Side-chain swaps in a minibinder against a thioredoxin-like fold protein

The target, a thioredoxin-like fold domain-containing protein, had the sequence MFKFHKTLDVLTLFHSPRSEASNRVLSALKTANTAAEESSANISTNGNTSAGEKKQIFELDVVEGPMTTTQLRSILDYIGENKVEDIVEGARGIHDAMKILEGTKGVDAVKRPIVVDWNNGRVVLGEKQSALQELIKSLPKS

The starting design, a helical minibinder of 63 residues, was MSEEERLRRIYEEAERGFKGDYATALLYYEAARRELESISSPEAKRVSDRLDNGIERLRRAAQ

Predicted complex (target, then binder):
């Protein structure tokens, strides 16, 4: 596995606040980050100090807006072009998907939630909590 | 120099630019993309993807 020194991995969540599944994935990601902070910052629980809880295991980039065609290409490189319909609603292939993403329906056509780890080439489609936890466990710590 | 070490150097130089403003970040990003074009490996692809996502995040922040 290739590691980058001095930076946290970034997870991108393509999120929809209108989707209960997407909200649960967002909550799971925030909980995983918060639990790690509590484990490393406040072991004894008798401290009144909250100032030392800036430790995270990853940066979370929540995207409610469009997915770029570059992002789509990378995701499909990770999981296979035959999965394009699992990412972009109604797409018949990657070129069709790119046209859909650039059009007026592009934001809504993305089948959220989608979690992407760009550093390791990992993708979790939909609400797959065990796959999500496996992905989180795989993240290197700085 | 190993491919892993070369890729690490490329990434670290681009990340140095990403600490600046968007215009600076874009210059460093484009230089990194040129170097990555000559490396065809899965690891180089992931470095490229991470940089592509990083510049997009900075573009969004710059509005």
């Amino acid at each position: 596995m290739f590691k980058f020194h001095k930076t946290l991995d970034v997870l991108t969540l393509f999120h929809s606040p209108r989707s209960e599944a997407s909200n649960r994935v967002l909550s799971a990601l925030k909980t995983a980050n918060t639990a790690a902070e509590e484990s490393s910052a406040n072991i004894s629980t008798n401290g009144n100090t909250s100032a030392g809880e800036k430790k995270q295991i990853f940066e979370l980039d929540v995207v409610e807006g469009p997915m770029t065609t570059t992002q789509l290409r990378s995701i499909l490189d990770y999981i296979g072009e035959n999965k394009v319909e699992d990412i972009v609603e109604g797409a018949r292939g990657i070129h069709d998907a790119m046209k859909i993403l650039e059009g007026t329906k592009g934001v809504d056509a993305v089948k959220r939630p989608i979690v992407v780890d760009w550093n390791n080439g990992r993708v979790v489609l939909g609400e797959k909590q065990s796959a999500l936890q496996e992905l989180i466990k795989s993240l290197p710590k700085s | 120099m190993s491919e892993e070490e070369r890729l690490r150097r490329i990434y670290e130089e681009a990340e140095r630019g990403f600490k600046g403003d968007y215009a600076t970040a874009l210059l460093y990003y484009e230089a990194a993309r040129r170097e990555l074009e000559s490396i065809s490996s899965p690891e180089a692809k992931r470095v490229s993807d991470r940089l592509d996502n990083g510049i997009e995040r900075l573009r969004r922040a710059a509005q």

The target site spanned a loop from His5 to Asp9, strand residues including Val10 and Glu59 to Asp61, a helical face bearing Gln71, Ser74, Asp77 and Tyr78, and a loop from Trp118 to Asn120. All structures and effects described here were model predictions, untested by experiment. Each variant was built on and compared with the incumbent, the best design so far. The starting design had no reliable placement on the target.

The R60N variant, altered in the binder's third helix, was predicted to bind worse. It exchanged a long cation for a short neutral amide, but neither design docked convincingly, so no contact explained the decline.

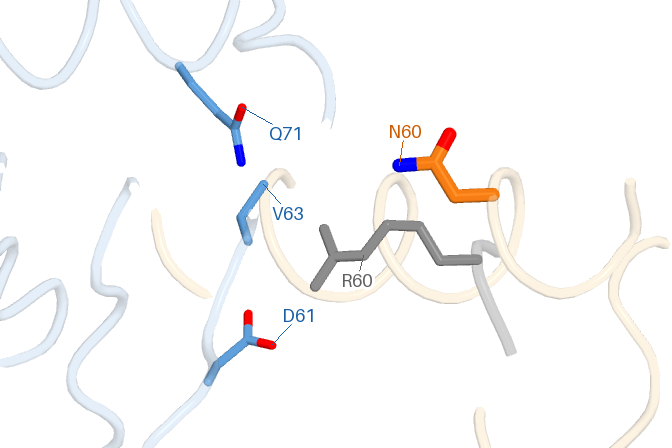
R60N near the target's Asp61, Val63 and Gln71, with the old side chain gray, the new one orange and target residues blue. Dashes in these pictures mark polar contacts in a single prediction; some don't hold up in repeat predictions, and the text doesn't count them.

With N53Y, in the same helix, computed binding went down. A bulky aromatic ring replaced a small amide, and the placement remained too uncertain to show why this hurt.

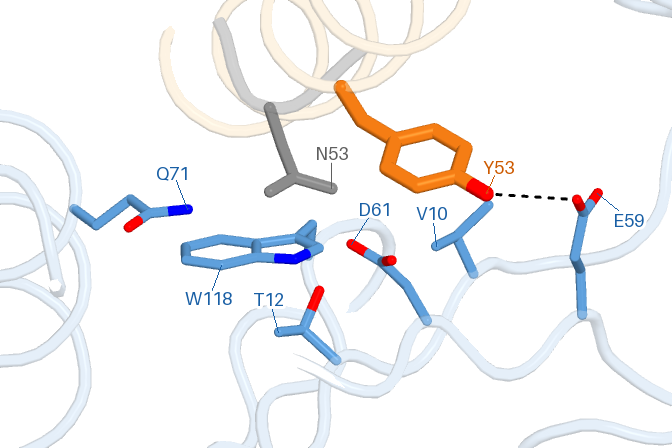
N53Y with the target's Val10, Gln71 and Trp118.

S48K and R50N together, also in the third helix, made the design more likely to bind, by the model. A defined pose emerged, in which Asn50 hydrogen-bonded to the target backbone at Leu8 and Val10 and rested against Val10, Trp118 and Asn119. A short amide can both donate and accept hydrogen bonds, which suits exposed backbone. Lys48 made no lasting contact, though this variant could not separate the two swaps. Both were carried forward.

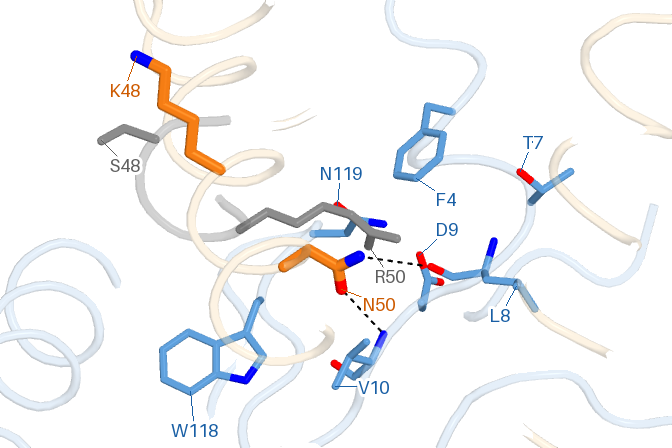
R50N and S48K with the target's Leu8, Val10, Trp118 and Asn119.

Predicted affinity increased greatly with Y11R, in the first helix. Tyr11 had lain against the target's Phe4, whereas Arg11 had no consistent partner. New contacts arose elsewhere: the binder's Tyr29 met the target's Thr7, and its Glu43 packed against Phe2 and hydrogen-bonded to that residue's backbone. Removing the ring may have let the target's N-terminal segment settle differently. This variant became the incumbent.

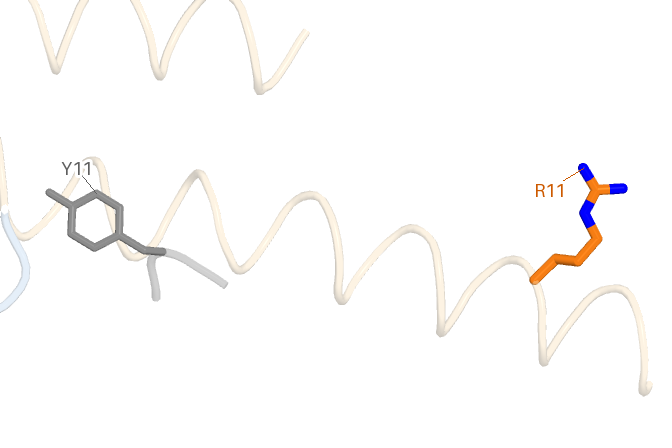
Y11R, with the old binder laid onto the new pose and no target residue close enough to draw.

N50H made the modelled interaction much weaker. Asn50 had bonded to the backbone of the target's Leu8 and Val10 while nestled among Asp9, Trp118 and Asn119; with histidine, no dependable pose remained. The larger, rigid ring probably could not reproduce the amide's bonding geometry.

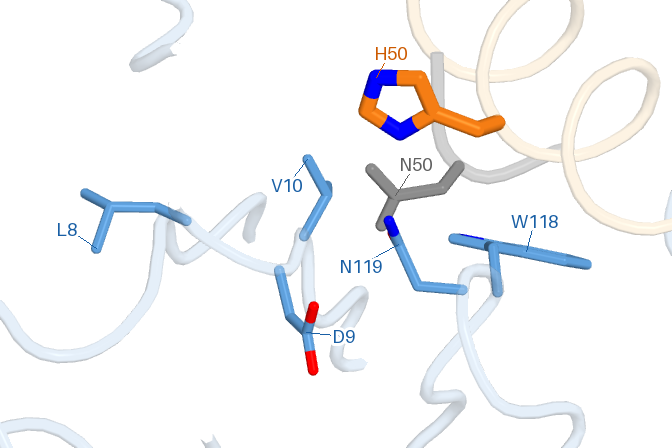
N50H with the target's Leu8 to Val10, Trp118 and Asn119.

The variant combining I39Y and R60Q was predicted to bind far worse. Ile39, in a binder loop, had touched the target's Phe2, and Arg60 had formed a salt bridge with its Asp61. Either the added bulk or the missing charge could have accounted for the loss of a defined pose.

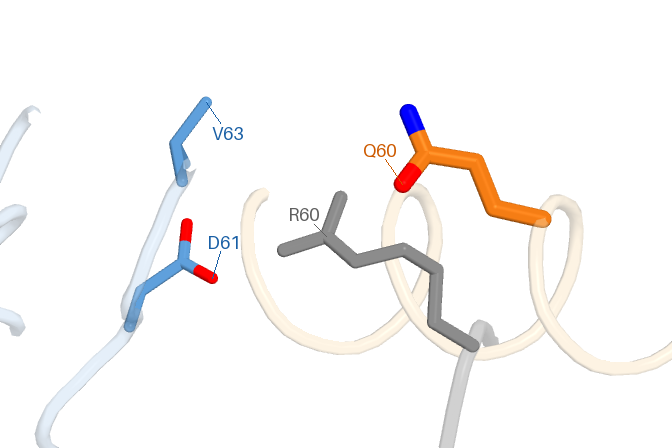
R60Q beside the target's Asp61 and Val63, with the variant laid onto the earlier pose.

Computed binding fell steeply with Y29E and I39L. Tyr29, on the second helix, had packed against the target's Thr7 and hydrogen-bonded to the Leu8 backbone, while Ile39 had met Phe2. The variant no longer docked reliably. Trading a ring for a carboxylate was the more drastic change, but the leucine could not be cleared of blame.

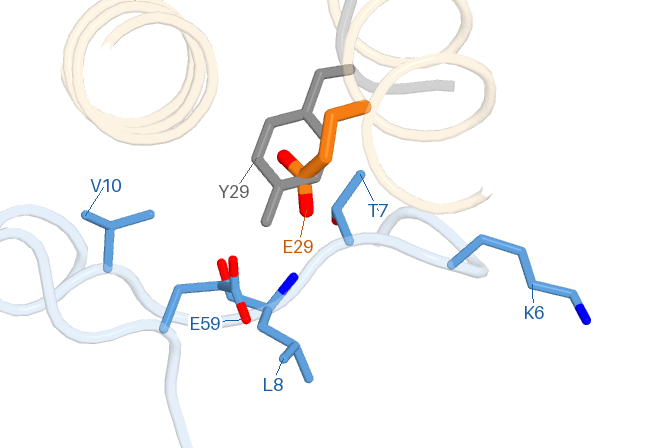
Y29E near the target's Lys6, Thr7 and Leu8, with the variant laid onto the earlier pose.

N50R, which restored the original arginine, left the design far less likely to bind, by the model. Asn50's bonds to the target backbone gave way to an uncertain placement. Since Lys48 was still present, this showed that the incumbent depended on the asparagine; arginine was presumably too long for so close an approach.

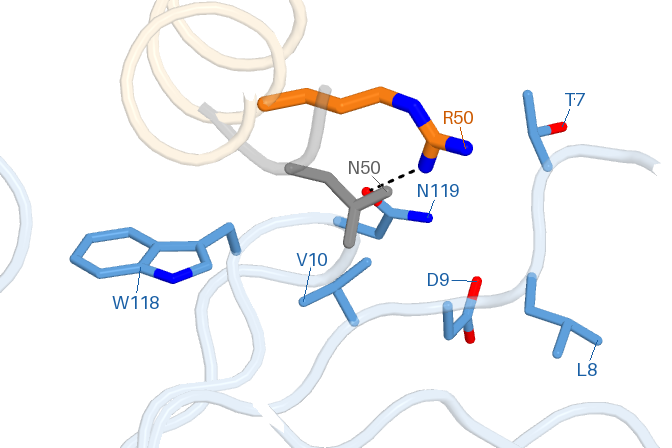
N50R with the target's Thr7 to Val10, Trp118 and Asn119.

With D49I, predicted affinity decreased sharply. Asp49 had hydrogen-bonded to the target's Ser74 and Tyr78 while lying against Trp118, and the variant had no settled pose. Isoleucine cannot accept hydrogen bonds, so it probably left both hydroxyls unpartnered, whatever it offered the tryptophan.

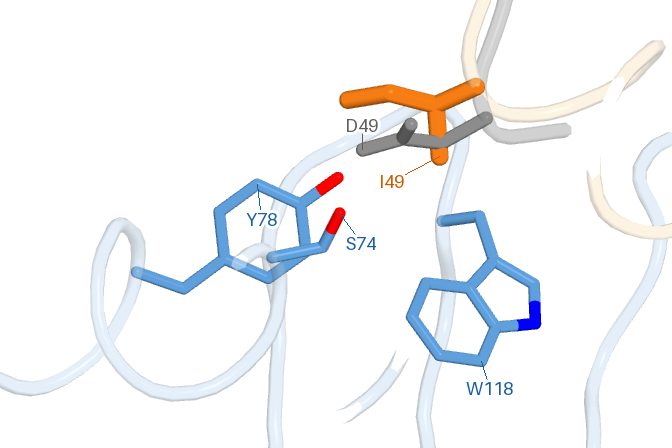
D49I with the target's Ser74, Tyr78 and Trp118.

The modelled interaction became much weaker with Y28F, in the second helix. Tyr28 had rested on the target's Lys6, but Phe28, lacking only the hydroxyl, kept no stable contact. The pose shifted, parting the binder's Tyr29 from Thr7 and its Leu36 and Ile39 from Phe2. The contacts did not reveal why the hydroxyl mattered.

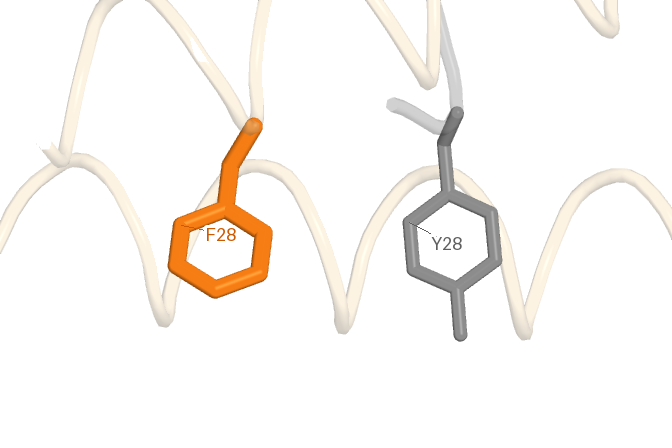
Y28F, with the old binder laid onto the new pose and no target residue within drawing range.

The L58R variant was predicted to bind far better. Leu58, late in the third helix, had only grazed the target's Glu59, whereas Arg58 formed a salt bridge with it. The pose shifted, and the binder's Arg11 now packed against and hydrogen-bonded to Thr7 and paired with Asp9. Charge pairing at separate points plausibly anchored the binder. Tyr29, Leu36 and Ile39 lost the same contacts as with Y28F, so those losses alone were unlikely to explain that earlier decline. L58R joined the incumbent.

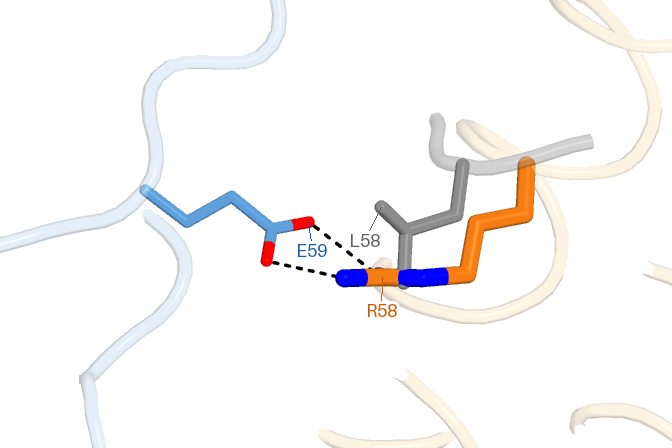
L58R beside the target's Glu59.

R11E sent computed binding far down. Arg11 had hydrogen-bonded to the target's Thr7 and Asn119 besides its salt bridge with Asp9, and with glutamate the docking became unreliable. Reversing the charge probably turned attraction to Asp9 into repulsion.

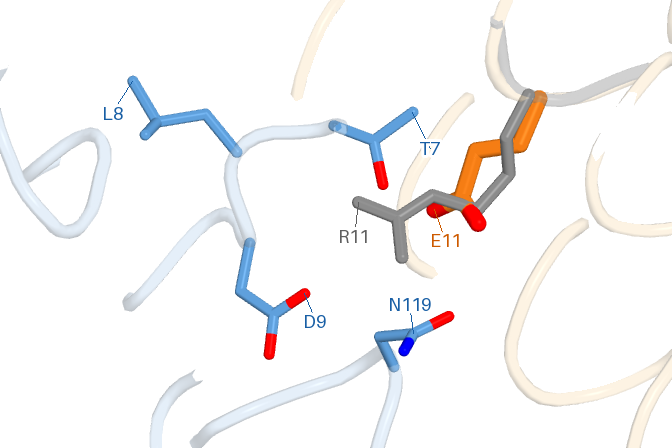
R11E near the target's Thr7, Asp9 and Asn119, with the variant laid onto the earlier pose.

Predicted affinity decreased markedly with N50Q. Gln50 still lay against the target's Trp118 and Asn119 and hydrogen-bonded to the latter, but it lacked Asn50's packing and backbone bond at Val10. The binder's Arg11 also lost Thr7 and Asp9, and new packing by Lys45, Asp49 and Asp52 on the target's Asp77, Tyr78 and Thr70, respectively, did not compensate. With the amide preserved, a single extra methylene appeared enough to spoil the fit.

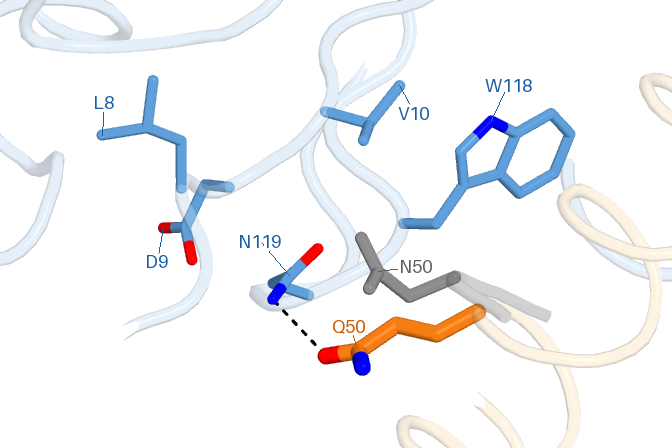
N50Q with the target's Val10, Trp118 and Asn119.

R46Q with R60A gave a design much less likely to bind, by the model. Arg46 had stretched along the target's Tyr78, Asn119 and Asn120, hydrogen-bonding to the Asn119 backbone, while Arg60 had paired with Asp61. Both swaps removed charge and reach, and the loss of a credible pose could not be assigned to either.

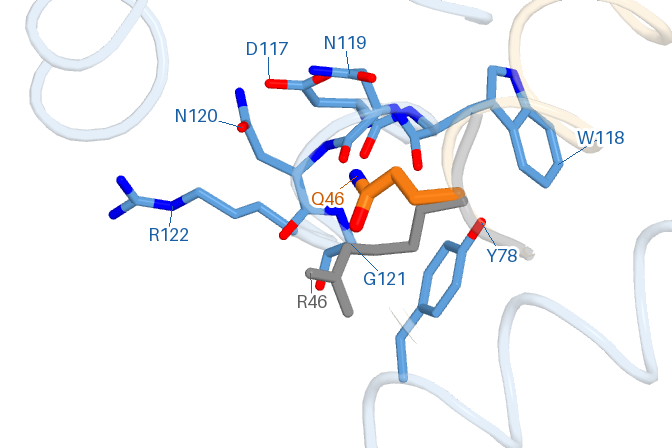
R46Q near the target's Tyr78, Asn119 and Asn120, with the variant laid onto the earlier pose.

The modelled interaction weakened greatly with R57N. Arg57 had lain across the target's Glu59 and Asp61, forming a salt bridge with Glu59 and a hydrogen bond to the Leu60 backbone. The variant found no firm placement, likely because asparagine was too short and lacked the charge for this acidic strand.

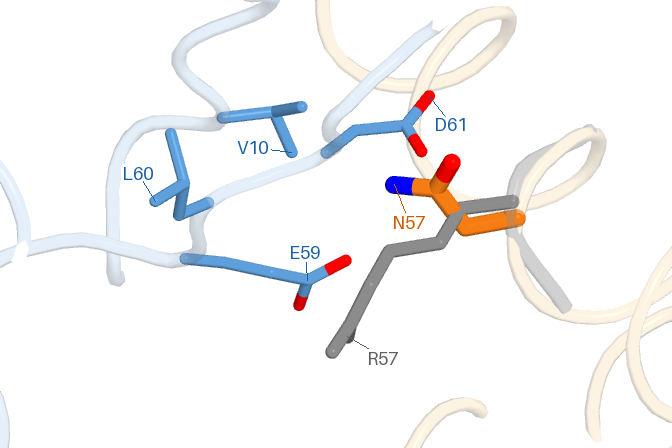
R57N beside the target's Glu59, Leu60 and Asp61, with the variant laid onto the earlier pose.

With E12K and G54K, the design was predicted to bind much worse. Glu12 had packed against the target's Thr7, and Gly54 had just brushed Val10 and Glu59. No clear pose survived. Lysine may have crowded the space that glycine left open, although the charge reversal at position 12 could also have been responsible.

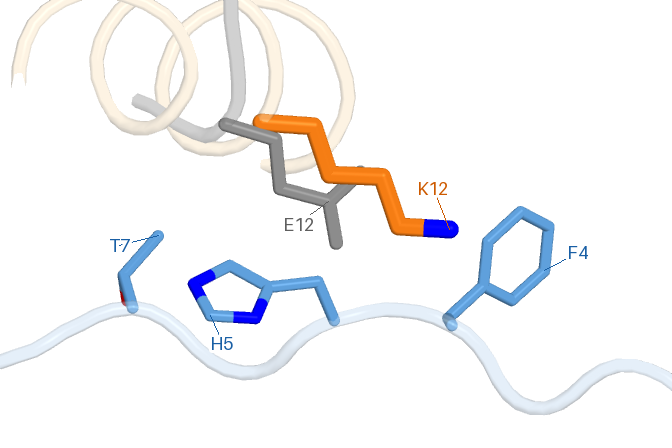
E12K near the target's Phe4, His5 and Thr7, with the variant laid onto the earlier pose.

Computed binding went down heavily with N53D. Asn53 had hydrogen-bonded to the target's Gln71 and packed against Trp118, while the aspartate variant could not be placed with confidence. Aspartate has nearly the same shape, but it cannot donate a hydrogen bond, and its charge may have been unwelcome near the target's Asp61.

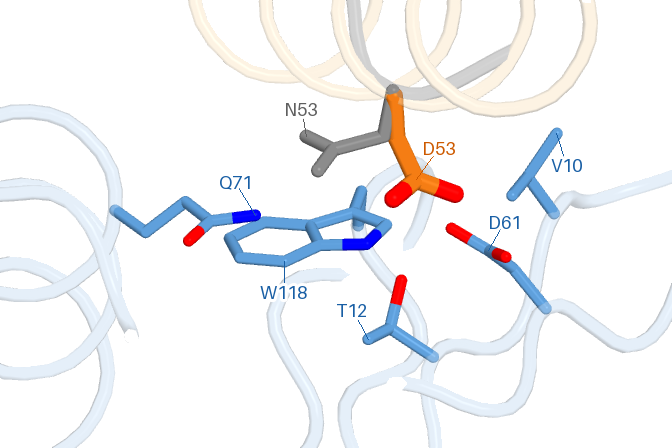
N53D near the target's Asp61, Gln71 and Trp118, with the variant laid onto the earlier pose.

The best design overall carried Y11R, S48K, R50N and L58R. It had a confidently modelled interface and was predicted to bind far better than the start. Its sequence was MSEEERLRRIREEAERGFKGDYATALLYYEAARRELESISSPEAKRVKDNLDNGIERRRRAAQ

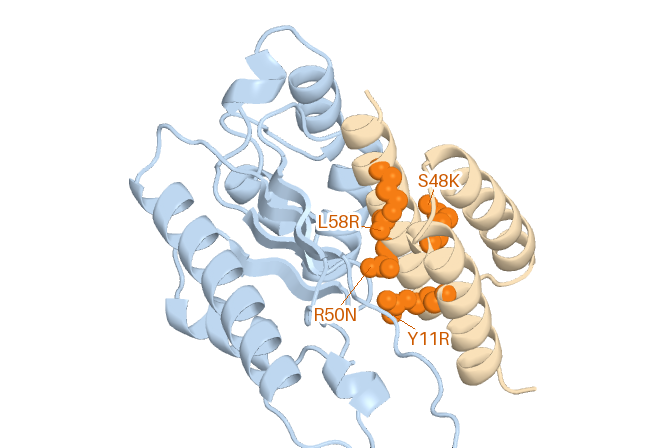
The final complex, with the target pale blue, the binder pale orange and side chains differing from the start as orange spheres.

The predictions favored a polar interface carried mainly by the binder's third helix. At its centre they preferred short side chains: Asn50 against the target's Val10 backbone, Asp49 between the Ser74 and Tyr78 hydroxyls, and Asn53 toward Gln71, all resting on Trp118. Around these they favored long cations facing target carboxylates, with Arg57 and Arg58 at Glu59 and, from the first helix, Arg11 at Asp9. The binder's Arg60 at Asp61, Lys45 at Asp77, Arg46 along Asn119, and Glu12 and Glu15 at Thr7 completed the interface, though none was swapped alone in a docked design. The predictions disfavored larger residues at position 50, a hydrophobe at 49, a ring or an acid at 53 or 11, a short neutral residue at 57, and removal of the Tyr28 hydroxyl. On this target, even swaps that looked conservative carried large predicted costs.